Q: What is the target, and where does the binder sit?

A: It is a PH domain-containing protein from Kaistia, possibly just one domain of it. The binder, a nanobody of 114 residues, sits on a helical surface where a nonpolar patch is flanked by acidic and basic side chains. All structures and outcomes here are computed, and none has been checked by experiment.

Q: These are the starting sequences.

Target: MDVLELLGALHNALQAGASVDDTESWMQAFGAIRREIEADPKSDKYDIETLDVLAGKLATLIAELEAGRPEPDFKPARTWVAALGAAVHRRRS

Nanobody: DVQLQESGGGLVQAGGSLRLSCAASGSIAKILFMGWWRQAPGKEREFVARIDVNGNTKLADSVKGRFTISIDSAENTLALQMNRLKPEDTAVYYCFANKYGEYWGQGTQVTVSS

A model of the two together, with the target as the first chain:
């Protein structure tokens, strides 16, 4: 699956109403995205730094869901997925 | 890909302590999750402990208060400190990492004698 497709799917999955049962698929998608970006010779420092920030935001969201927080905050992870998608798209256009 | 190598297993008397280590290829500072699972004879592999990229930890209820998971960034290793060991802790302990997917070590035997 292309990295832009993986990013779009992850962005769509990170929505209010998602549950702890969805987190395994998020972890798999993030791993695939990281592999594609780190292996791509066109990736720059911004792409790598954005991956690192997204990892932190995703880990925080997963922890909130596992703890049963009543209103998990999906916005930080969604925002950084979108930022990474824009960066990858700009690099290809 | 990520290669994981466990060390520190062995035979210990009940009430004793062991420290397991897991060395990883490449930096572990940015890995989403790393952790430990174990498998006793005739049982399914079970979760023991996990640490995420932010340093937050989760432990199985059966080991809370006895086991501690940590990352040593200087040594690029994941550690599991196991205190007040019980015969029920006897198992092969596997290091686990989620980086480009799921990666597992070969396992290290921990045997706790009564």
């Amino acid at each position: 699956m292309d990295v832009l497709e993986l990013l779009g799917a992850l962005h769509n999955a990170l929505q209010a109403g998602a549950s702890v049962d969805d987190t395994e698929s998020w972890m798999q998608a993030f791993g695939a995205i990281r592999r594609e970006i780190e292996a791509d010779p066109k990736s720059d420092k911004y792409d790598i730094e954005t991956l690192d920030v997204l990892a932190g935001k995703l880990a925080t969201l997963i922890a909130e869901l596992e703890a049963g927080r009543p209103e998990p905050d999906f916005k930080p992870a969604r925002t950084w997925v979108a930022a990474l998608g824009a960066a990858v798209h700009r690099r290809r256009s | 890909d990520v290669q994981l190598q466990e060390s520190g297993g062995g035979l210990v008397q009940a009430g004793g302590s062991l420290r397991l280590s897991c060395a990883a290829s490449g930096s572990i500072a940015k890995i989403l999750f790393m952790g430990w699972w174990r498998q006793a004879p005739g049982k399914e592999r079970e979760f023991v402990a996990r640490i995420d990229v932010n340093g937050n930890t989760k432990l199985a209820d059966s080991v809370k208060g006895r086991f501690t998971i940590s990352i040593d960034s200087a040594e690029n290793t994941l550690a599991l400190q196991m205190n007040r060991l019980k015969p029920e802790d006897t198992a092969v302990y596997y290091c686990f990492a989620n980086k480009y997917g799921e990666y597992w070590g070969q396992g290290t035997q921990v045997t706790v004698s009564s």

How do they meet?

A: Numbering runs sequentially along each chain, without an antibody scheme. The nanobody's CDR1 lies against target M27, A55, A59 and I62, and reaches target R34 and D52. CDR2 faces the target helix running from A55 to E66, while CDR3 meets target E24, R34, R35 and E38. Edits always refer to the nanobody.

Q: What does L32F/N54S/N98L do?

A: Predicted affinity is far lower, and the mutant has no reliable placement on the target. L32 in CDR1 normally rests against target M27, A55 and A59, while N54 in CDR2 hydrogen-bonds to target T60 and the G56 backbone. N98 in CDR3 only grazes target M27. Phenylalanine may be too bulky, or serine too short, but the effects cannot be separated.

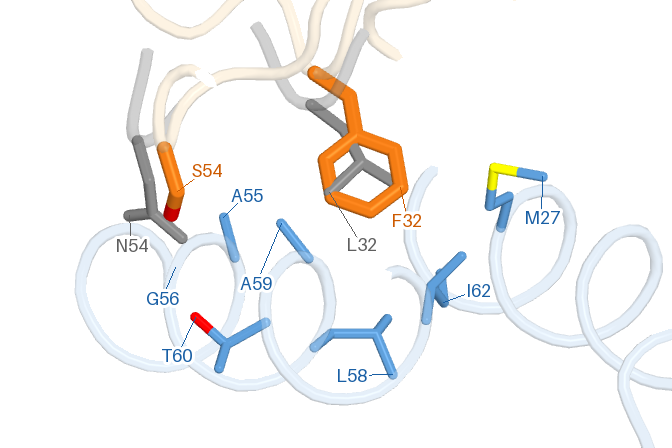
L32F and N54S near target M27, A55, G56, A59 and T60, with old side chains gray, new ones orange and target residues blue. Here and below, any dashes link polar atoms that lie close in one sampled model; the text goes by what most predictions agree on, which may be fewer bonds.

Q: And F33Q/N54K/K58A?

A: This mutant also has much lower predicted affinity, with no dependable pose. Glutamine puts a polar group where F33 in CDR1 covers target M27 and I62, and lysine is a poor mimic of the N54 amide. K58 in CDR2 hardly reaches target E66, so the other two edits are likelier causes. The start remains the working design.

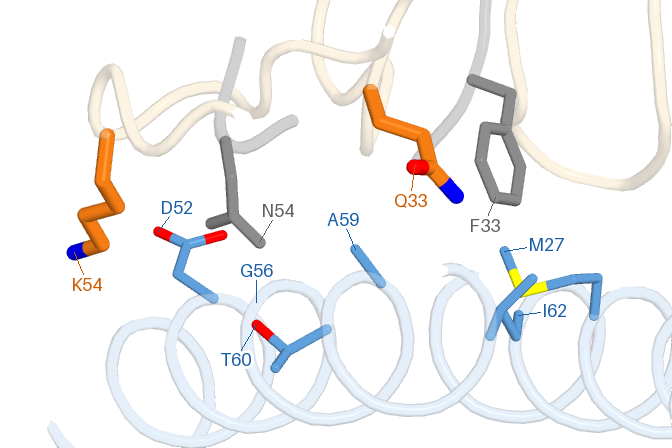
F33Q and N54K beside target M27, G56, T60 and I62.

Q: What about K30R/K58R/E102K?

A: Predicted affinity is higher. In CDR3, E102 sat near the like-charged target E24, and lysine turns that into a salt bridge. R58 packs against target E66 and pairs with its charge. R30 in CDR1 keeps the salt bridge to target D52 and the backbone hydrogen bond to target R34, though it nears that arginine's positive charge. Better charge matching probably explains the gain, without singling out one edit. All three enter the working design.

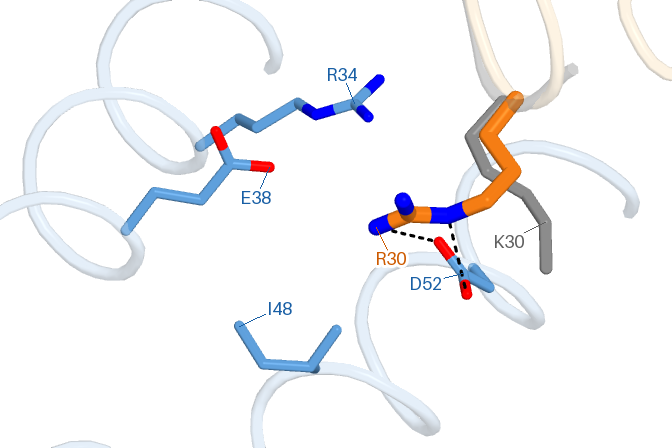
K30R among target R34, E38, I48 and D52.

Q: How does Y103W fare?

A: It gives far lower predicted affinity. Y103 in CDR3 hydrogen-bonds to target R35, whereas tryptophan only brushes it. Tyrosine's hydroxyl can accept a hydrogen bond from arginine and the indole nitrogen cannot, which may account for part of the drop.

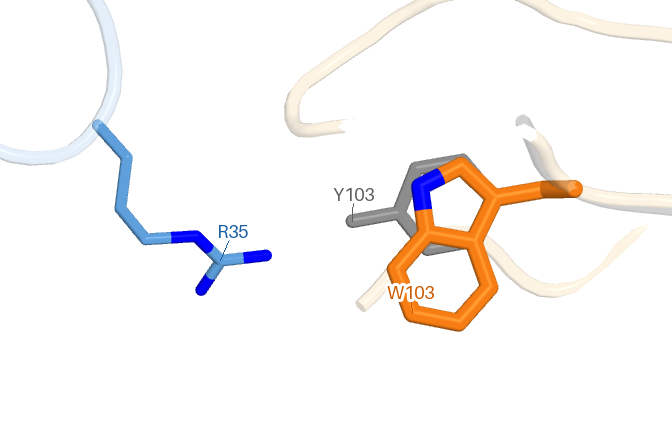
Y103W next to target R35.

Q: What happens with R50H?

A: Predicted affinity ends up much lower, and the complex becomes uncertain. R50 in CDR2 forms a salt bridge with target E66. Histidine is shorter and mostly neutral, so this position seems to need reach, positive charge or both, even with R58 nearby.

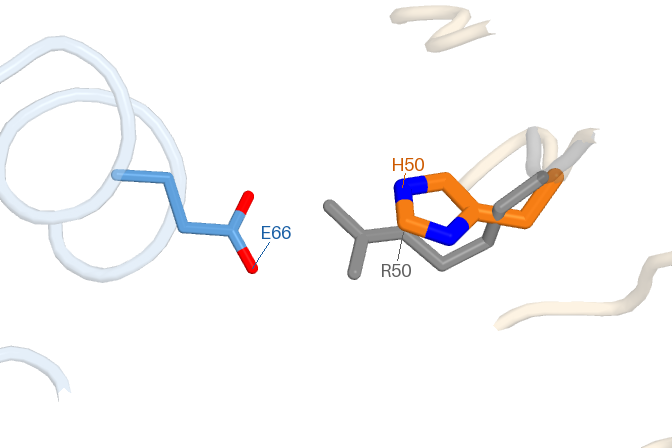
R50H near target E66, with the mutant laid onto the earlier design's pose.

Q: And F33M?

A: Predicted affinity is higher, and M33 joins the working design. The contacts explain this only partly: phenylalanine lay against target M27 and I62, while methionine just skims I62. However, the nanobody's N98 now packs against target M27, so a slimmer, flexible, still nonpolar side chain may let its neighbours settle closer.

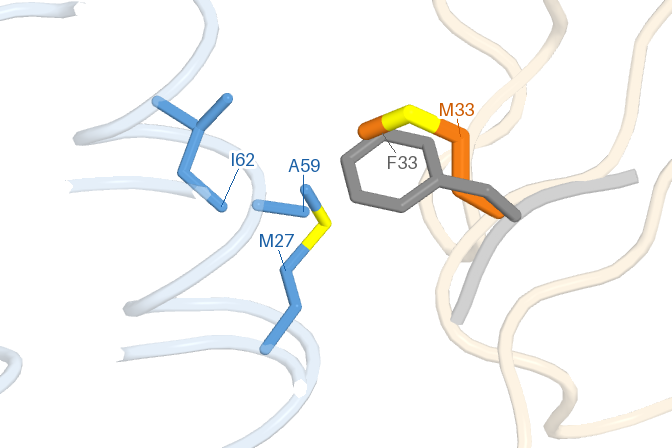
F33M beside target M27, A59 and I62.

Q: What comes of R50I/Y100W/Y103R?

A: Far lower predicted affinity, with no trustworthy pose. Isoleucine cannot form the salt bridge to target E66. Y100 in CDR3 lies along target R34, R35 and E38 and hydrogen-bonds to E38, and tryptophan lacks its hydroxyl. Arginine at 103 would also bring positive charge toward target R35. Any of these could contribute.

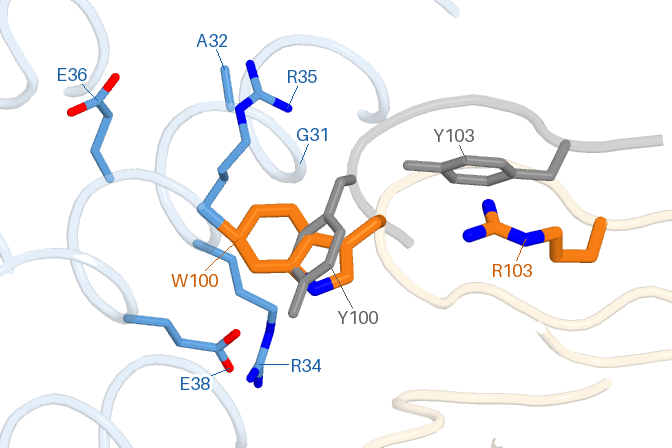
Y100W and Y103R near target R34, R35 and E38.

Q: What does N98F do?

A: Predicted affinity is lower. Phenylalanine keeps the contact with target M27 and adds target Q28, but packing is lost elsewhere: nanobody L32 with target A59, nanobody V53 with target A55, and nanobody R58 with target E66. In this setting, the ring may nudge the other loops away.

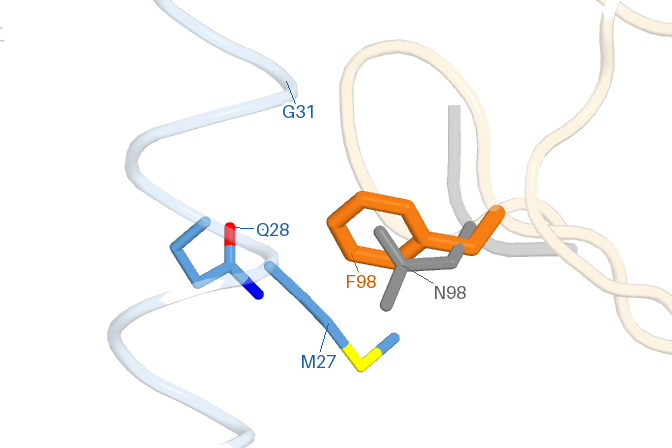
N98F beside target M27, Q28 and G31.

Q: How about R30G/D52S/G101D?

A: This mutant's predicted affinity is much lower. In the working design, R30 forms salt bridges with both target E38 and D52, and glycine keeps only the backbone hydrogen bond to target R34. The nanobody's own D52, in CDR2, rests on target A59, which serine scarcely reaches. G101 in CDR3 grazes target G31, while aspartate finds no steady partner. The lost salt bridges are a plausible main cause.

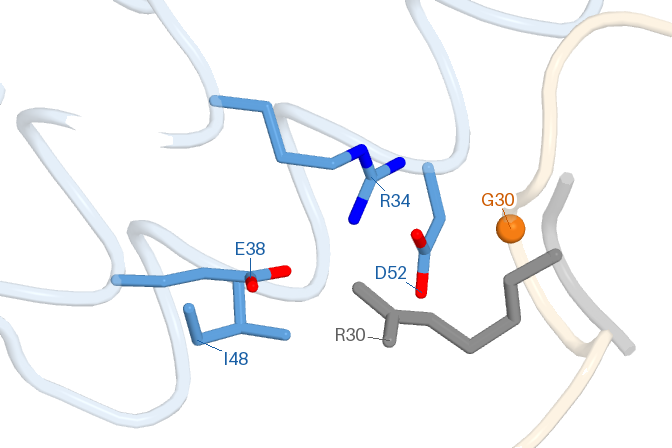
R30G among target R34, E38, I48 and D52.

Q: And L32K/Y100H/Y103W?

A: Again predicted affinity is far lower, and no binding mode emerges clearly. Lysine brings a charge to the nonpolar patch of target M27, A55 and A59, and histidine may fall short of target E38. Y103W already gave a large drop alone, so this says little about the other two edits.

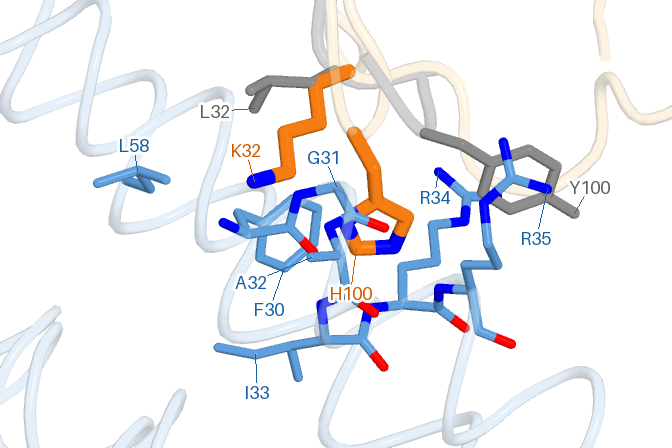
L32K and Y100H near target F30, G31, R34 and R35, overlaid on the earlier design's pose.

Q: What is the result of L32F/R50Q/D52E?

A: Much lower predicted affinity, with an uncertain placement. Glutamine removes the charge that R50 offers target E66, while phenylalanine and glutamate enlarge side chains that already touch target A59. Crowding and the missing salt bridge could both matter.

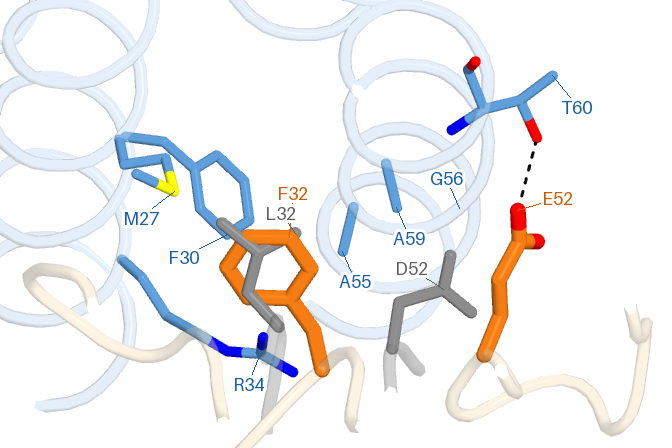
L32F and D52E near target M27, A55, G56 and A59.

Q: What about R30Y/D52H/Y100I?

A: Predicted affinity is far lower, and the pose is unresolved. Tyrosine cannot replace the salt bridges from R30 to target E38 and D52, and isoleucine cannot replace Y100's hydrogen bond, so E38 would lose both partners. Histidine also puts a ring where aspartate met target A59.

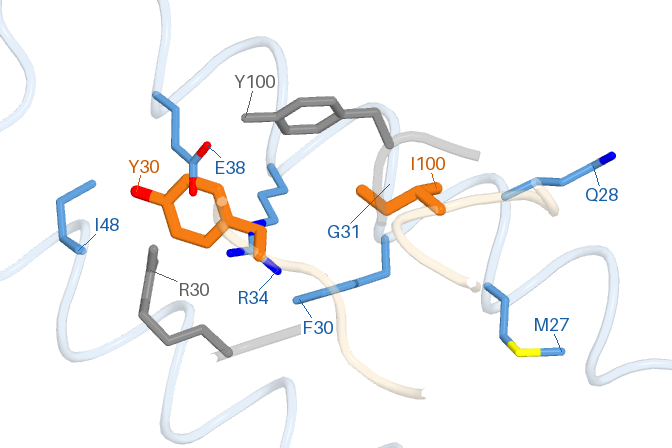
Y100I and R30Y near target G31, R34, E38 and I48, shown on the earlier design's pose.

Q: And L32M/Y100E/K102Y?

A: Predicted affinity is much lower here too, without a convincing complex. Glutamate at 100 could pair with target R34 or R35, but might repel target E38. Tyrosine at 102 gives up the salt bridge to target E24. Methionine keeps position 32 nonpolar, and its own effect is unknown.

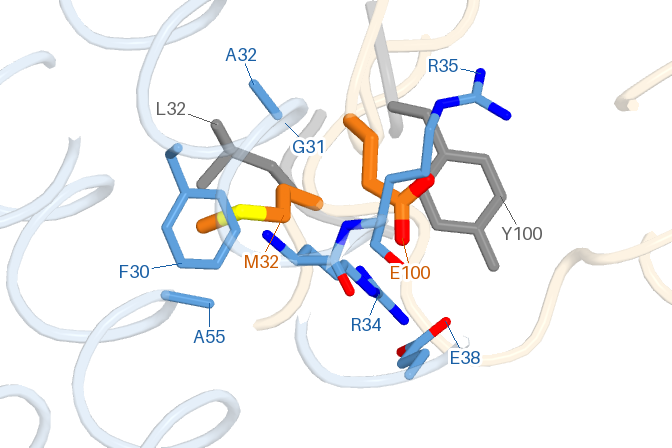
L32M and Y100E near target R34, R35, E38 and A55, superimposed on the earlier design's pose.

Q: How does R58F/Y100F/K102Y fare?

A: It leaves predicted affinity far lower and the pose in doubt. Each edit removes a polar feature facing a target glutamate: R58's charge by E66, Y100's hydroxyl by E38 and K102's charge by E24. Aromatic rings seem poor substitutes for these together.

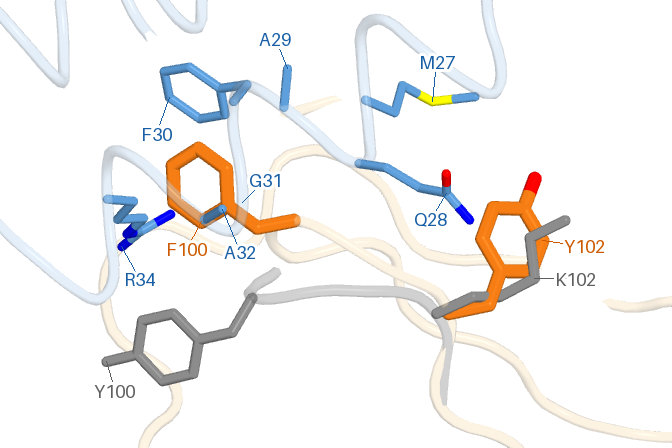
Y100F and K102Y near target M27, Q28, G31 and R34, placed on the earlier design's pose.

Q: What does Y100T do?

A: Predicted affinity is lower. Threonine still packs against target R34 and R35, and gains a backbone hydrogen bond to R35. It no longer reaches target E38, however, and losing that packing and hydrogen bond probably outweighs the gain.

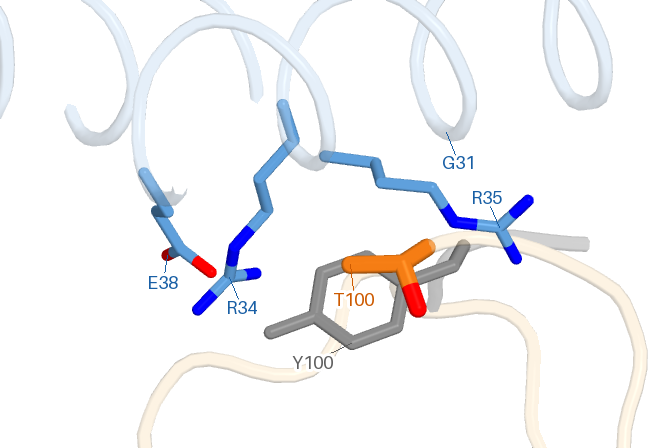
Y100T beside target G31, R34, R35 and E38.

Q: And N98F/K99Y/Y100T?

A: Predicted affinity is higher, and all three enter the working design. K99 in CDR3 lay against the like-charged target R34. Tyrosine keeps that packing without the repulsion, and also packs against and hydrogen-bonds to target E38. T100 rests on target R34 and R35, hydrogen-bonding to R35, and F98 sits on target M27, though nanobody V53 loses its packing with target A55. N98F and Y100T each lowered predicted affinity alone, so Y99 plausibly compensates by taking over the E38 contact. K99Y is never seen by itself, so the gain belongs to the combination.

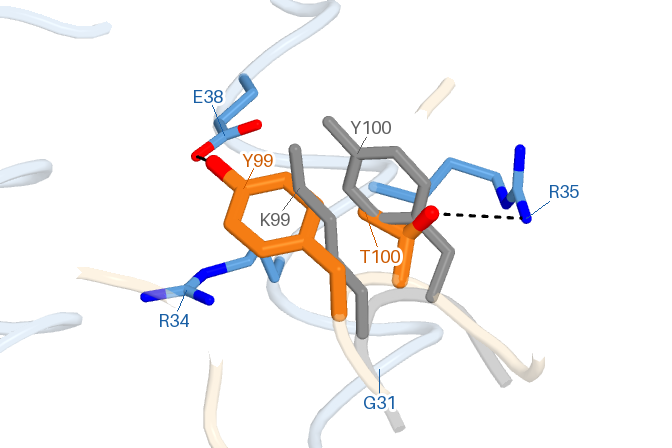
Y100T and K99Y beside target G31, R34, R35 and E38.

Q: Which design is best overall?

A: The one carrying K30R/F33M/K58R/N98F/K99Y/Y100T/E102K. Its predicted affinity is far higher than the start's, and its interface is modelled with confidence.

Final sequence: DVQLQESGGGLVQAGGSLRLSCAASGSIARILMMGWWRQAPGKEREFVARIDVNGNTRLADSVKGRFTISIDSAENTLALQMNRLKPEDTAVYYCFAFYTGKYWGQGTQVTVSS

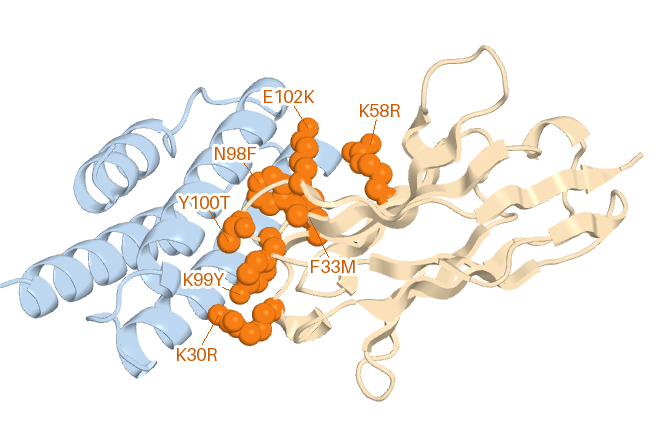
The final complex, with the target pale blue, the nanobody pale orange and side chains that differ from the start as orange spheres.

Q: What does this target want from a binder?

A: The predictions favor positive side chains facing its acidic residues: nanobody R30 for target E38 and D52, R50 and R58 for target E66, and K102 for target E24. They favor moderately sized nonpolar residues, L32 and M33, over the patch of target M27, A55, A59 and I62. In the final design, M33 packs against both target M27 and I62. The nanobody's D52 and N54 stay in place along target G56, A59 and T60, though neither is varied alone.

Around target R34, R35 and E38, the predictions favor uncharged hydroxyl-bearing residues, including a tyrosine at nanobody position 99 or 100 that reaches E38. They argue against shortening or neutralizing R50, putting tryptophan at 103, or using F98 or T100 alone. More tentatively, since those edits come in groups, they disfavor bulk or charge at 32, a polar residue at 33, and removing the positive charge at 30 or 102.